# Side-chain swaps in an antibody Fv against a Cyanobium winged helix-turn-helix protein

Target, a winged helix-turn-helix domain-containing protein from an unclassified Cyanobium (possibly a single domain of it): MSRGGESITLTGREFELLHLLLRQPNQVHSREAILNAVWGEQWVGDDNVLDVYIRALRRKLEREGQPTLMQTVRGVGFMLKEAPPRA

Starting antibody Fv: VH: EVQLVESGGGLVQPGGSLRLSCAASGFTSTFSEMHWVRQSPGKGLEWVARILPFINFKRYADSVKGRFTISADTSKNTAYLQMNSLRAEDTAIYYCSRTSYGNGFAMEYWGQGTLVTVSS VL: DIQMTQSPILLSASVGDRVTITCRASQDINNNLAWYQQRTNGSPRLLIYSASSLYSGVPSRFSGSRSGTDFTLTISSLQPEDEADYYCQQDLGESVTFGAGTKVEIK

Co-folded model of the target and the binder:
Amino acid sequence: MSRGGESITLTGREFELLHLLLRQPNQVHSREAILNAVWGEQWVGDDNVLDVYIRALRRKLEREGQPTLMQTVRGVGFMLKEAPPRA
Amino acid sequence: EVQLVESGGGLVQPGGSLRLSCAASGFTSTFSEMHWVRQSPGKGLEWVARILPFINFKRYADSVKGRFTISADTSKNTAYLQMNSLRAEDTAIYYCSRTSYGNGFAMEYWGQGTLVTVSS
Amino acid sequence: DIQMTQSPILLSASVGDRVTITCRASQDINNNLAWYQQRTNGSPRLLIYSASSLYSGVPSRFSGSRSGTDFTLTISSLQPEDEADYYCQQDLGESVTFGAGTKVEIK
Repeated sequence: MSRGGESITLTGREFELLHLLLRQPNQVHSREAILNAVWGEQWVGDDNVLDVYIRALRRKLEREGQPTLMQTVRGVGFMLKEAPPRA
Repeated sequence: EVQLVESGGGLVQPGGSLRLSCAASGFTSTFSEMHWVRQSPGKGLEWVARILPFINFKRYADSVKGRFTISADTSKNTAYLQMNSLRAEDTAIYYCSRTSYGNGFAMEYWGQGTLVTVSS
Repeated sequence: DIQMTQSPILLSASVGDRVTITCRASQDINNNLAWYQQRTNGSPRLLIYSASSLYSGVPSRFSGSRSGTDFTLTISSLQPEDEADYYCQQDLGESVTFGAGTKVEIK
């Protein structure tokens, strides 16, 4: 049941996505803003690429006991929400 | 307020090992990231390693990969750098630094540094 | 790795001068750049984050700007206490990279 001591593995895109959200947590980042920031303003690919990376990152946060940190705000975008401090 | 204090530096022979500690005091966010940054005498800053403890994410500079291990004990607010197979070029002042969110996740806090000398 | 090319290596200026230091990133890093000051025998100190945001407590004579992959730190009126080494730092990638540094001297 324990996660052992090995470092979590993130792809380069997963890291960039996580770090973007960490710079301004508790704020919703629009899909367009995320795509521009991580894939560049010249991005012309399928928007679904973001959903793939969000899902992958959410799964990795879940494995580390952080399942609610990555939140989807329907019709707007995504945010990394800091849990309240534990008492 | 956050303060960082490095310790564990000293003189060691090539091939030896040393463990650095970085003790923090003050409140630390769940998302705080810790870094080790070194500076050889008369040289610039060189990033060494990072850890994001809440998901156990770690990365290392190529120059230290396989030899150094960063870790953290969040219950003690302390980061560590285990340095093995030390070389002369690892001689430097080692700083720890800590980020906080809301400031671009930049290295907001820095310790005073601890000197590591690798010499026969 | 993302490389940061910092220039000049050495800058000598008089008190009151406007001083500019430049970093060029080897690829697009958006605004993921910070500037640090290090005085002789001191630890680094954050000046600018997110390319252009002034860190709390840093004098307003310091400013940062971005044009594409070119980043500039400006000291609008150099003061004696600004004699130091200055470093840019990118944090887009998994690895962090510092520029080689700029020594600012008062002549």

The site combines helical residues, including F15, H19, L22, R23 and E64, with the strand residue L80 and loop residues such as I8, L10, P25, L69 and E82. Antibody residues carry the prefix H: (heavy) or L: (light), target residues carry none, and numbering is sequential along each chain.

All structures here are predicted, and every binding outcome is computed from them rather than measured. Each trial modifies the running best, initially the starting design, and is compared with it.

## Trial 1

H:R50L + H:F57H + H:G104E alters CDR-H2 and CDR-H3. H:R50 rests against F15, H:F57 covers I8, L10 and F15, and the H:G104 backbone hydrogen-bonds to R23.

Predicted binding is weaker. The variant cannot be placed reliably, so its contacts are unknown. A polar histidine may suit the hydrophobic patch poorly, but any of the swaps could be responsible.

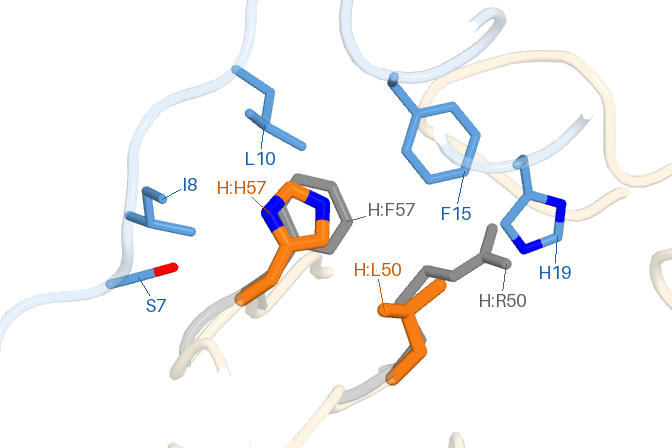
H:F57H and H:R50L are overlaid on the earlier pose near I8, L10, F15 and H19, with old side chains gray, new ones orange and target residues blue. Each close-up shows one of several predicted models, with close polar atoms joined by dashes; the discussion ignores those that don't recur across predictions.

## Trial 2

In H:R50K + H:Y101F + H:F105D, the outgoing arginine contacts F15, the tyrosine touches P25 and hydrogen-bonds to E82, and the phenylalanine lies against H19 and L22.

The calculation disfavors this set and yields no dependable binding geometry. Placing a carboxylate beside the nonpolar L22 is one plausible cost, and removing the tyrosine hydroxyl is another.

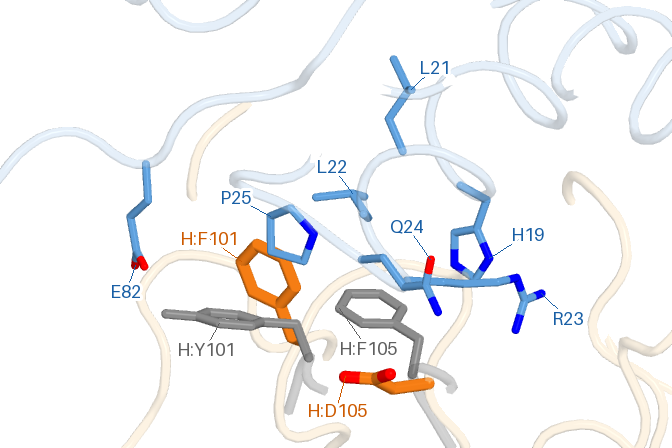
H:Y101F and H:F105D are overlaid on the earlier pose near H19, L22, P25 and E82.

## Trial 3

H:L52G + H:F57L + L:N30L replaces the ring over I8, L10 and F15, along with two marginal contacts: H:L52 grazes L18 and L22, and L:N30 in CDR-L1 grazes A37.

The variant ranks lower, and its position on the target is uncertain. Both heavy-chain swaps shrink nonpolar side chains, which may leave CDR-H2 fitting loosely.

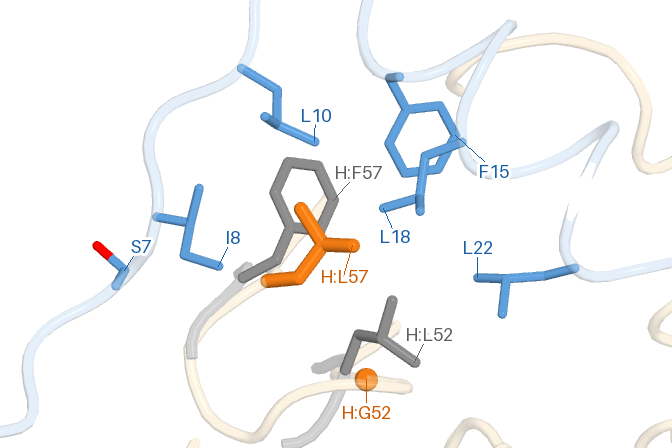
H:F57L and H:L52G are shown with I8, L10, F15, L18 and L22.

## Trial 4

H:F57Y adds a hydroxyl to the ring that covers I8, L10 and F15.

The swap is predicted to be tolerated, without a gain, and the running best stands. Tyrosine keeps those contacts, suggesting that either ring suits this patch. Elsewhere, the backbone hydrogen bonds from H:N56 and H:K58 to S7 disappear, as does H:Y101's packing against E82.

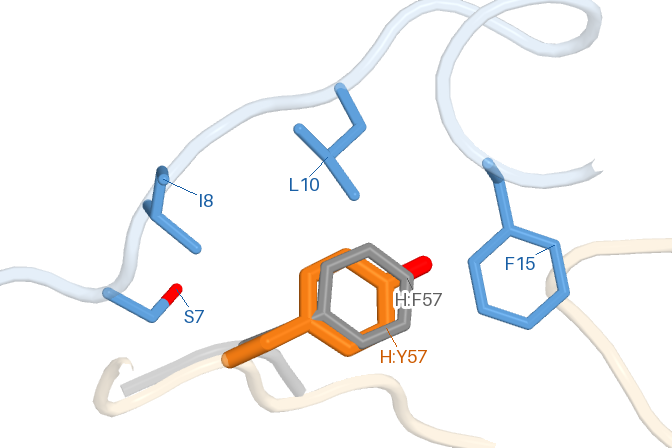
H:F57Y is shown with S7, I8, L10 and F15.

## Trial 5

H:S29G + H:Y101R + H:F105I changes both hydrogen-bond partners of E82, H:S29 in CDR-H1 and H:Y101, which also touches P25. H:F105 contacts H19 and L22.

Predicted binding is essentially unchanged, and the swaps are not kept. H:R101 retains P25 and forms a salt bridge with E82, but H:G29 makes no lasting contact, H:I105 keeps only H19, and H:G104 loses its bond to R23. The new charge pair may offset these losses.

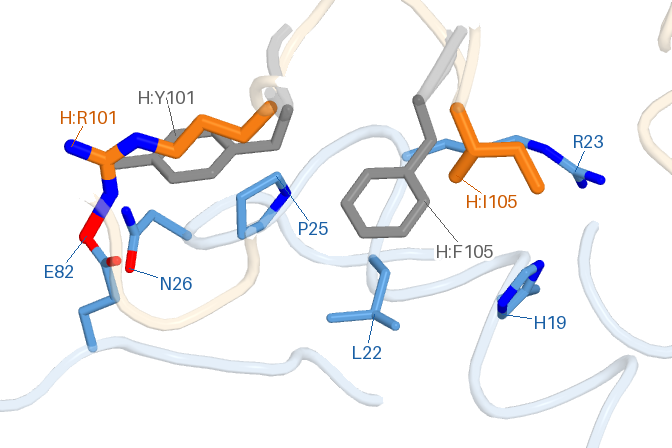
H:Y101R and H:F105I are shown with H19, L22, R23, P25 and E82.

## Trial 6

L:E94Y replaces a CDR-L3 glutamate that leans on F15.

The variant ranks level with the running best, which stays in place. Tyrosine still touches F15 and hydrogen-bonds to the backbone of L10, T11 and G12, while H:R50 loses F15. Such exposed backbone groups presumably bond to water already, so the net gain may be small.

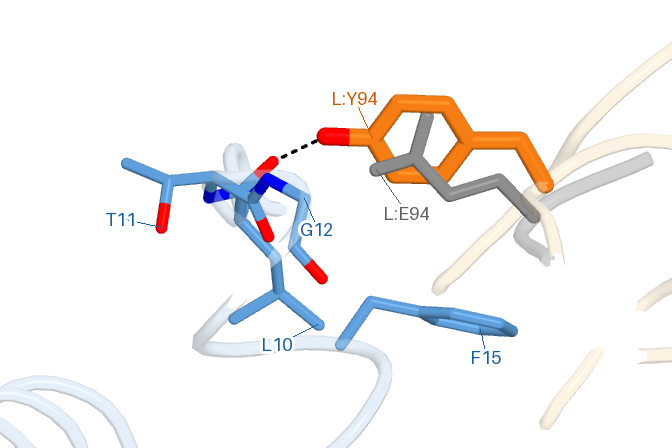
L:E94Y is shown with L10, T11, G12 and F15.

## Trial 7

L:N32H replaces a CDR-L1 asparagine that both lies against R23 and hydrogen-bonds to it.

This swap is predicted to strengthen binding and enters the running best. Histidine stays against R23 without the hydrogen bond, and H:T30 gains contact with E82. Meanwhile L:D91 loses its backbone bond to R23, H:I55 leaves E64, and H:Y101 packs less against E82. A flat imidazole may sit well against arginine, though the contacts do not clearly explain the gain.

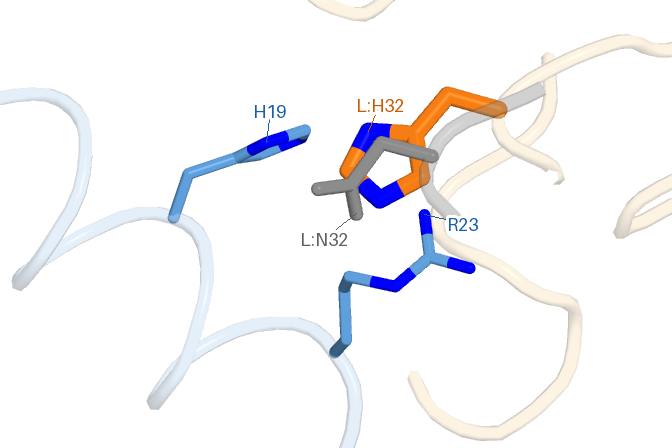
L:N32H is shown with H19 and R23.

## Trial 8

H:F57Y + L:D91E + L:L92K combines a CDR-H2 swap with two in CDR-L3. H:F57 now contacts L10 and F15, while L:D91 only brushes H19 and L:L92 only brushes F15.

The combination is favored by the calculation and carried forward. L:E91 forms a salt bridge with R23, H:Y57 keeps the old contacts, and L:K92 lightly touches F15 and E16. R23 also gains H:F105 and loses its bond to H:G104. Glutamate's longer reach is an attractive explanation, since H:F57Y was neutral earlier, but neither light-chain swap is tested alone.

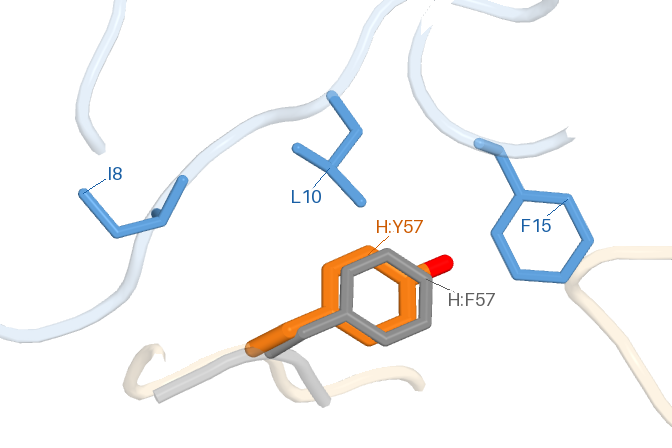
H:F57Y is shown with I8, L10 and F15.

## Trial 9

H:S29K + H:Y57M + H:F105W acts on all three heavy-chain CDRs. H:S29 now just grazes E82, H:Y57 covers L10 and F15, and H:F105 meets H19, L22 and R23.

Together the swaps are predicted to be damaging. H:K29 forms no salt bridge, although H:M57 adds I8 and H:W105 adds a hydrogen bond to H19. Among other changes, H:L52 leaves L22, and H:I55 trades L18 and K60 for I8. Disturbed CDR-H2 packing may outweigh the additions.

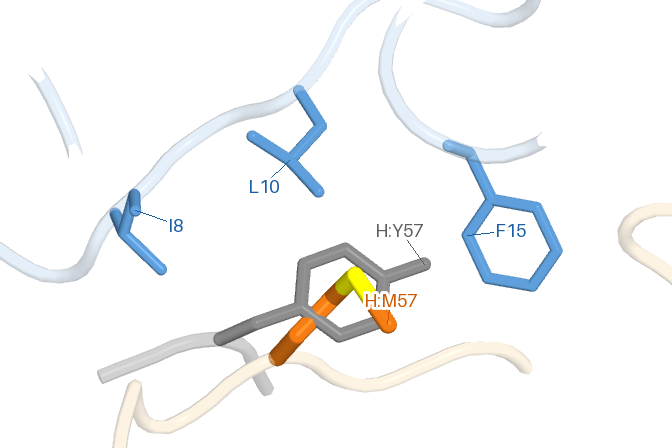
H:Y57M is shown with I8, L10 and F15.

## Trial 10

In H:T30Y + H:Y101F + L:K92L, the threonine being replaced touches E82 and bonds to it through the backbone. H:Y101 contacts P25, and L:K92 skims F15 and E16.

The variant ranks lower than the running best. H:Y30 reaches L69 and hydrogen-bonds to Q66 but loses the backbone bond to E82. H:F101 keeps P25, L:L92 skims only F15, and the backbone bonds to S7 return. Losing the E82 bond or the lysine near E16 could account for the drop.

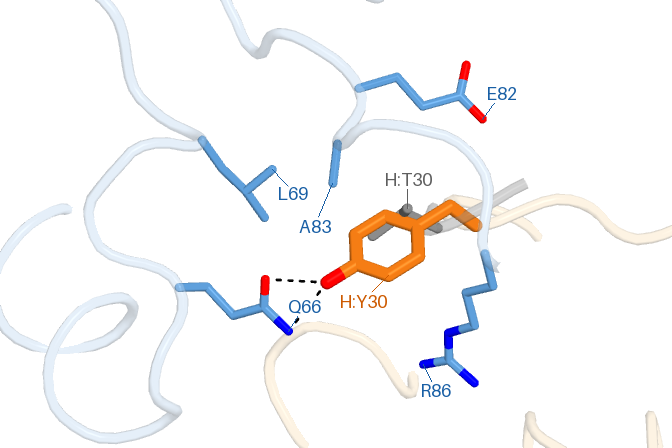
H:T30Y is shown with Q66, L69, E82 and A83.

## Trial 11

H:F31R + H:F54L + H:N56Y replaces three well-connected residues. H:F31 in CDR-H1 sits among L22, P25, L69, L80, K81 and E82, and H:F54 contacts L22, L61 and L69. H:N56 touches E64 and hydrogen-bonds to the backbone of E6 and I8.

Predicted binding is much weaker, and no trustworthy arrangement emerges. Arginine is probably a poor substitute in the largely nonpolar surroundings of H:F31, though the other swaps may contribute.

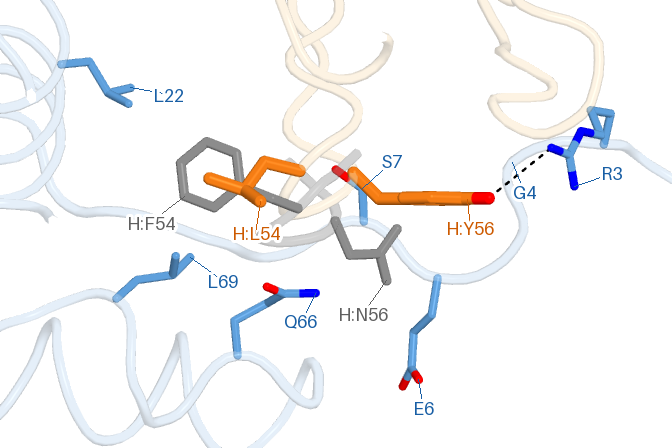
H:N56Y and H:F54L are shown with E6, S7, L22, Q66 and L69.

## Trial 12

H:I55L moves the branch point of a CDR-H2 side chain that rests on L18, K60 and L61.

The calculation treats the swap as neutral, and isoleucine is retained. Leucine keeps K60 and L61 and exchanges L18 for I8. This surface appears to accept either aliphatic shape.

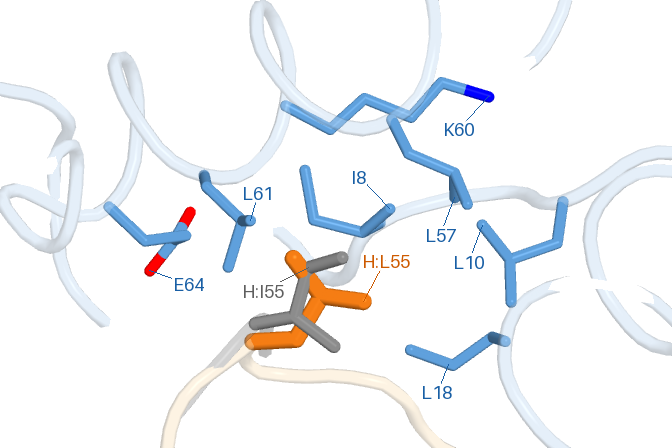
H:I55L is shown with I8, L18, K60 and L61.

## Trial 13

H:Y57N + H:Y101Q + L:G93R removes the rings on L10 and F15 (H:Y57) and on P25 (H:Y101), and enlarges a CDR-L3 glycine that brushes F15.

The set is predicted to weaken binding, and the antibody shifts on the target. H:N57 loses L10, H:Q101 keeps P25 and hydrogen-bonds to E82, and L:R93 finds no stable partner. H:T30, H:F54 and H:I55 lose packing against E82, L22 and K60, respectively. New polar bonds, including H:E33 to H19, apparently fail to compensate.

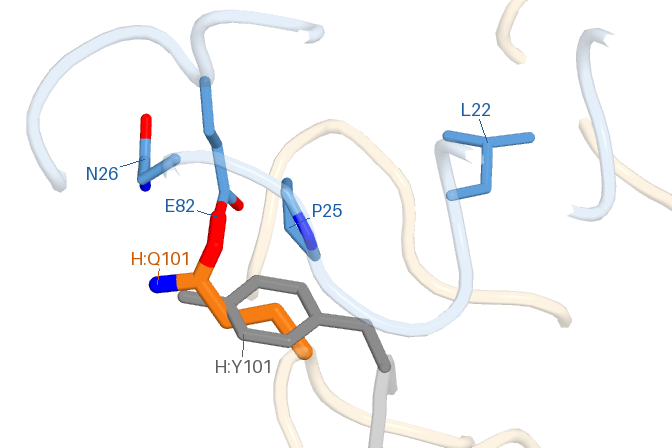
H:Y101Q is shown with L22, P25, N26 and E82.

## Trial 14

H:G102R + H:F105P + H:A106G remodels CDR-H3. H:G102 grazes R23, H:F105 contacts H19, L22 and R23, and H:A106 has no consistent target contact.

The trio is predicted to be advantageous and joins the running best. H:R102 forms a salt bridge with E82, H:P105 keeps only R23, and H:G106 remains out of contact. H:Y101 moves from P25 to L22 and R23, and L:S50 in CDR-L2 hydrogen-bonds to R23. The new charge pair and a reshaped loop may both help, but the swaps' contributions cannot be separated.

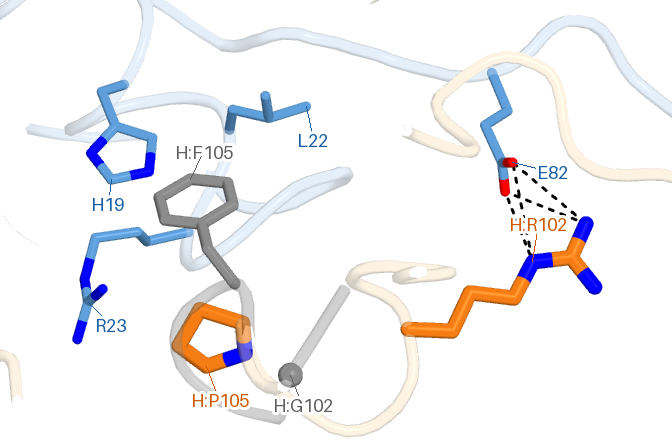
H:F105P and H:G102R are shown with H19, L22, R23 and E82.

## Trial 15

H:T30Y + H:R59Y + H:Y101W introduces large aromatic residues. H:T30 touches L69 and E82 and bonds to E82 through its backbone, while H:R59 does not engage the target. H:Y101 lies against H19, L22 and R23 and hydrogen-bonds to H19.

This variant is disfavored by the calculation. H:Y30 and H:W101 keep the packing but lose both hydrogen bonds, H:Y59 makes no contact, and H:F54 leaves L61. Although H:E33 and H:R50 now bond to H19, the bulkier residues may fit less precisely.

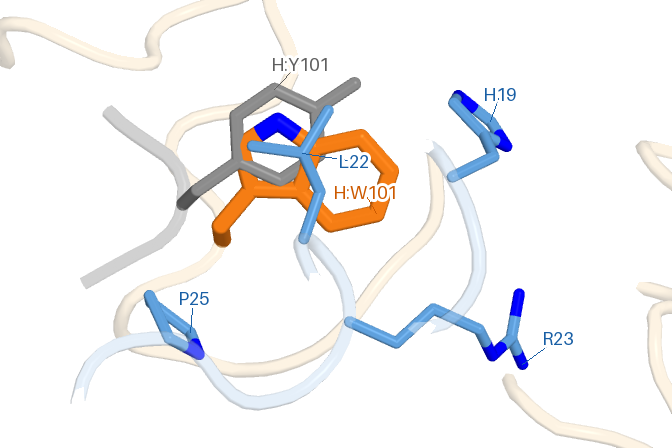
H:Y101W is shown with H19, L22, R23 and P25.

## Trial 16

H:E33A truncates a CDR-H1 glutamate that has no persistent contact with the target.

Predicted binding is weaker. Alanine makes no contact either, so direct interactions do not explain the result. Backbone bonds form from H:N56 to S7 and from L:E91 to H19, but H:T30 leaves L69, H:F54 leaves L61 and H:Y101 leaves R23. The glutamate may help position the surrounding loops.

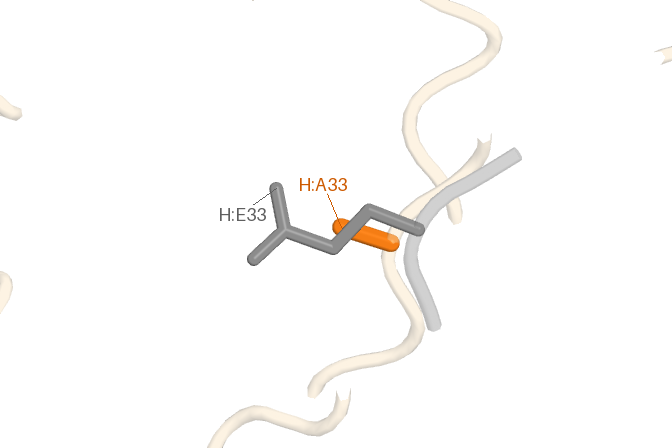
H:E33A is shown with no target residue close enough to draw.

## Trial 17

H:F31M substitutes a flexible chain for the ring seated among L22, P25, L80, K81 and E82.

The swap is predicted to be severely damaging. Methionine retains only E82, H:T30 loses its packing against L69 and E82, and H:F54 leaves L61. New contacts from H:Y57 to I8 and H:Y101 to P25 do not compensate. Hydrophobicity alone seems insufficient here, and the broad, rigid ring probably anchors its neighbors as well.

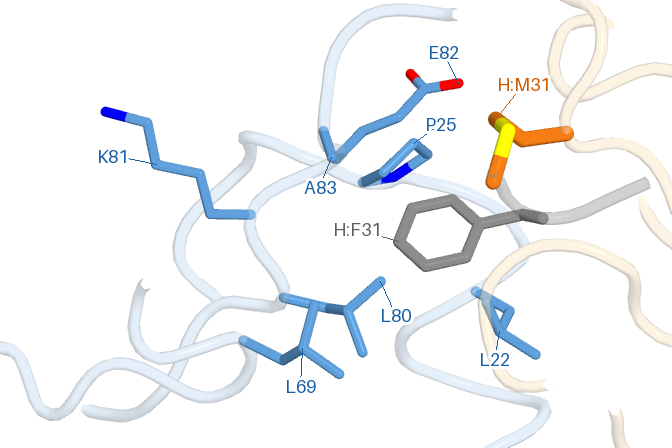
H:F31M is shown with L22, P25, L69, L80, K81 and E82.

## The final design and what the target wants

The overall best is the trial 14 design, carrying H:F57Y + H:G102R + H:F105P + H:A106G + L:N32H + L:D91E + L:L92K. It ranks far higher than the start, and its predicted interface is moderately confident.

Final sequence: VH: EVQLVESGGGLVQPGGSLRLSCAASGFTSTFSEMHWVRQSPGKGLEWVARILPFINYKRYADSVKGRFTISADTSKNTAYLQMNSLRAEDTAIYYCSRTSYRNGPGMEYWGQGTLVTVSS VL: DIQMTQSPILLSASVGDRVTITCRASQDINNHLAWYQQRTNGSPRLLIYSASSLYSGVPSRFSGSRSGTDFTLTISSLQPEDEADYYCQQEKGESVTFGAGTKVEIK

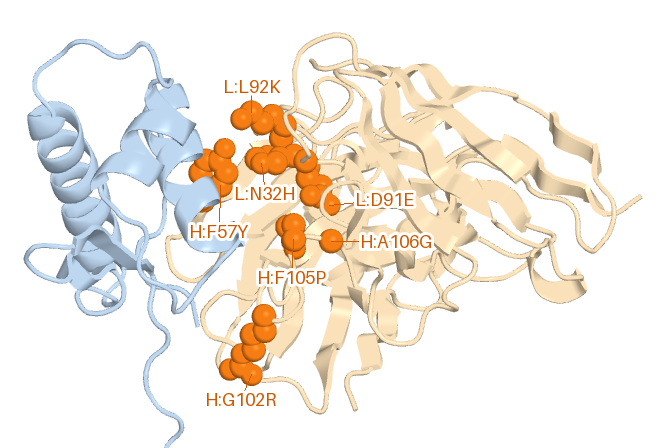
The final complex is shown with the target pale blue, the antibody pale orange and side chains that differ from the start as orange spheres.

The predictions favor a nonpolar core flanked by complementary charges. The clearest requirement is phenylalanine at H:31, against L22, P25 and L80. Beside it, H:L52, H:F54 and an isoleucine or leucine at H:55 cover the surface around L22, L61 and L69, while H:N56 bonds to the backbone of E6 and I8. Phenylalanine and tyrosine serve equally at H:57, over L10 and F15.

R23 is best served in these models by histidine at L:32, with glutamate at L:91 and serine at L:50 as polar partners. E82 takes arginine at H:102 and hydrogen bonds from H:S29 and the H:T30 backbone, and H:Y101 bridges H19, L22 and R23. Both salt bridges arrive within combined swaps, so their individual value is inferred.

The calculations argue against replacing H:F31 or trimming H:E33, despite the latter's lack of direct contact. Variants with tyrosine at H:30, or anything other than phenylalanine or tyrosine at H:57, also rank lower, though always alongside other swaps. Extra contacts alone do not ensure stronger predicted binding, especially when existing packing is lost.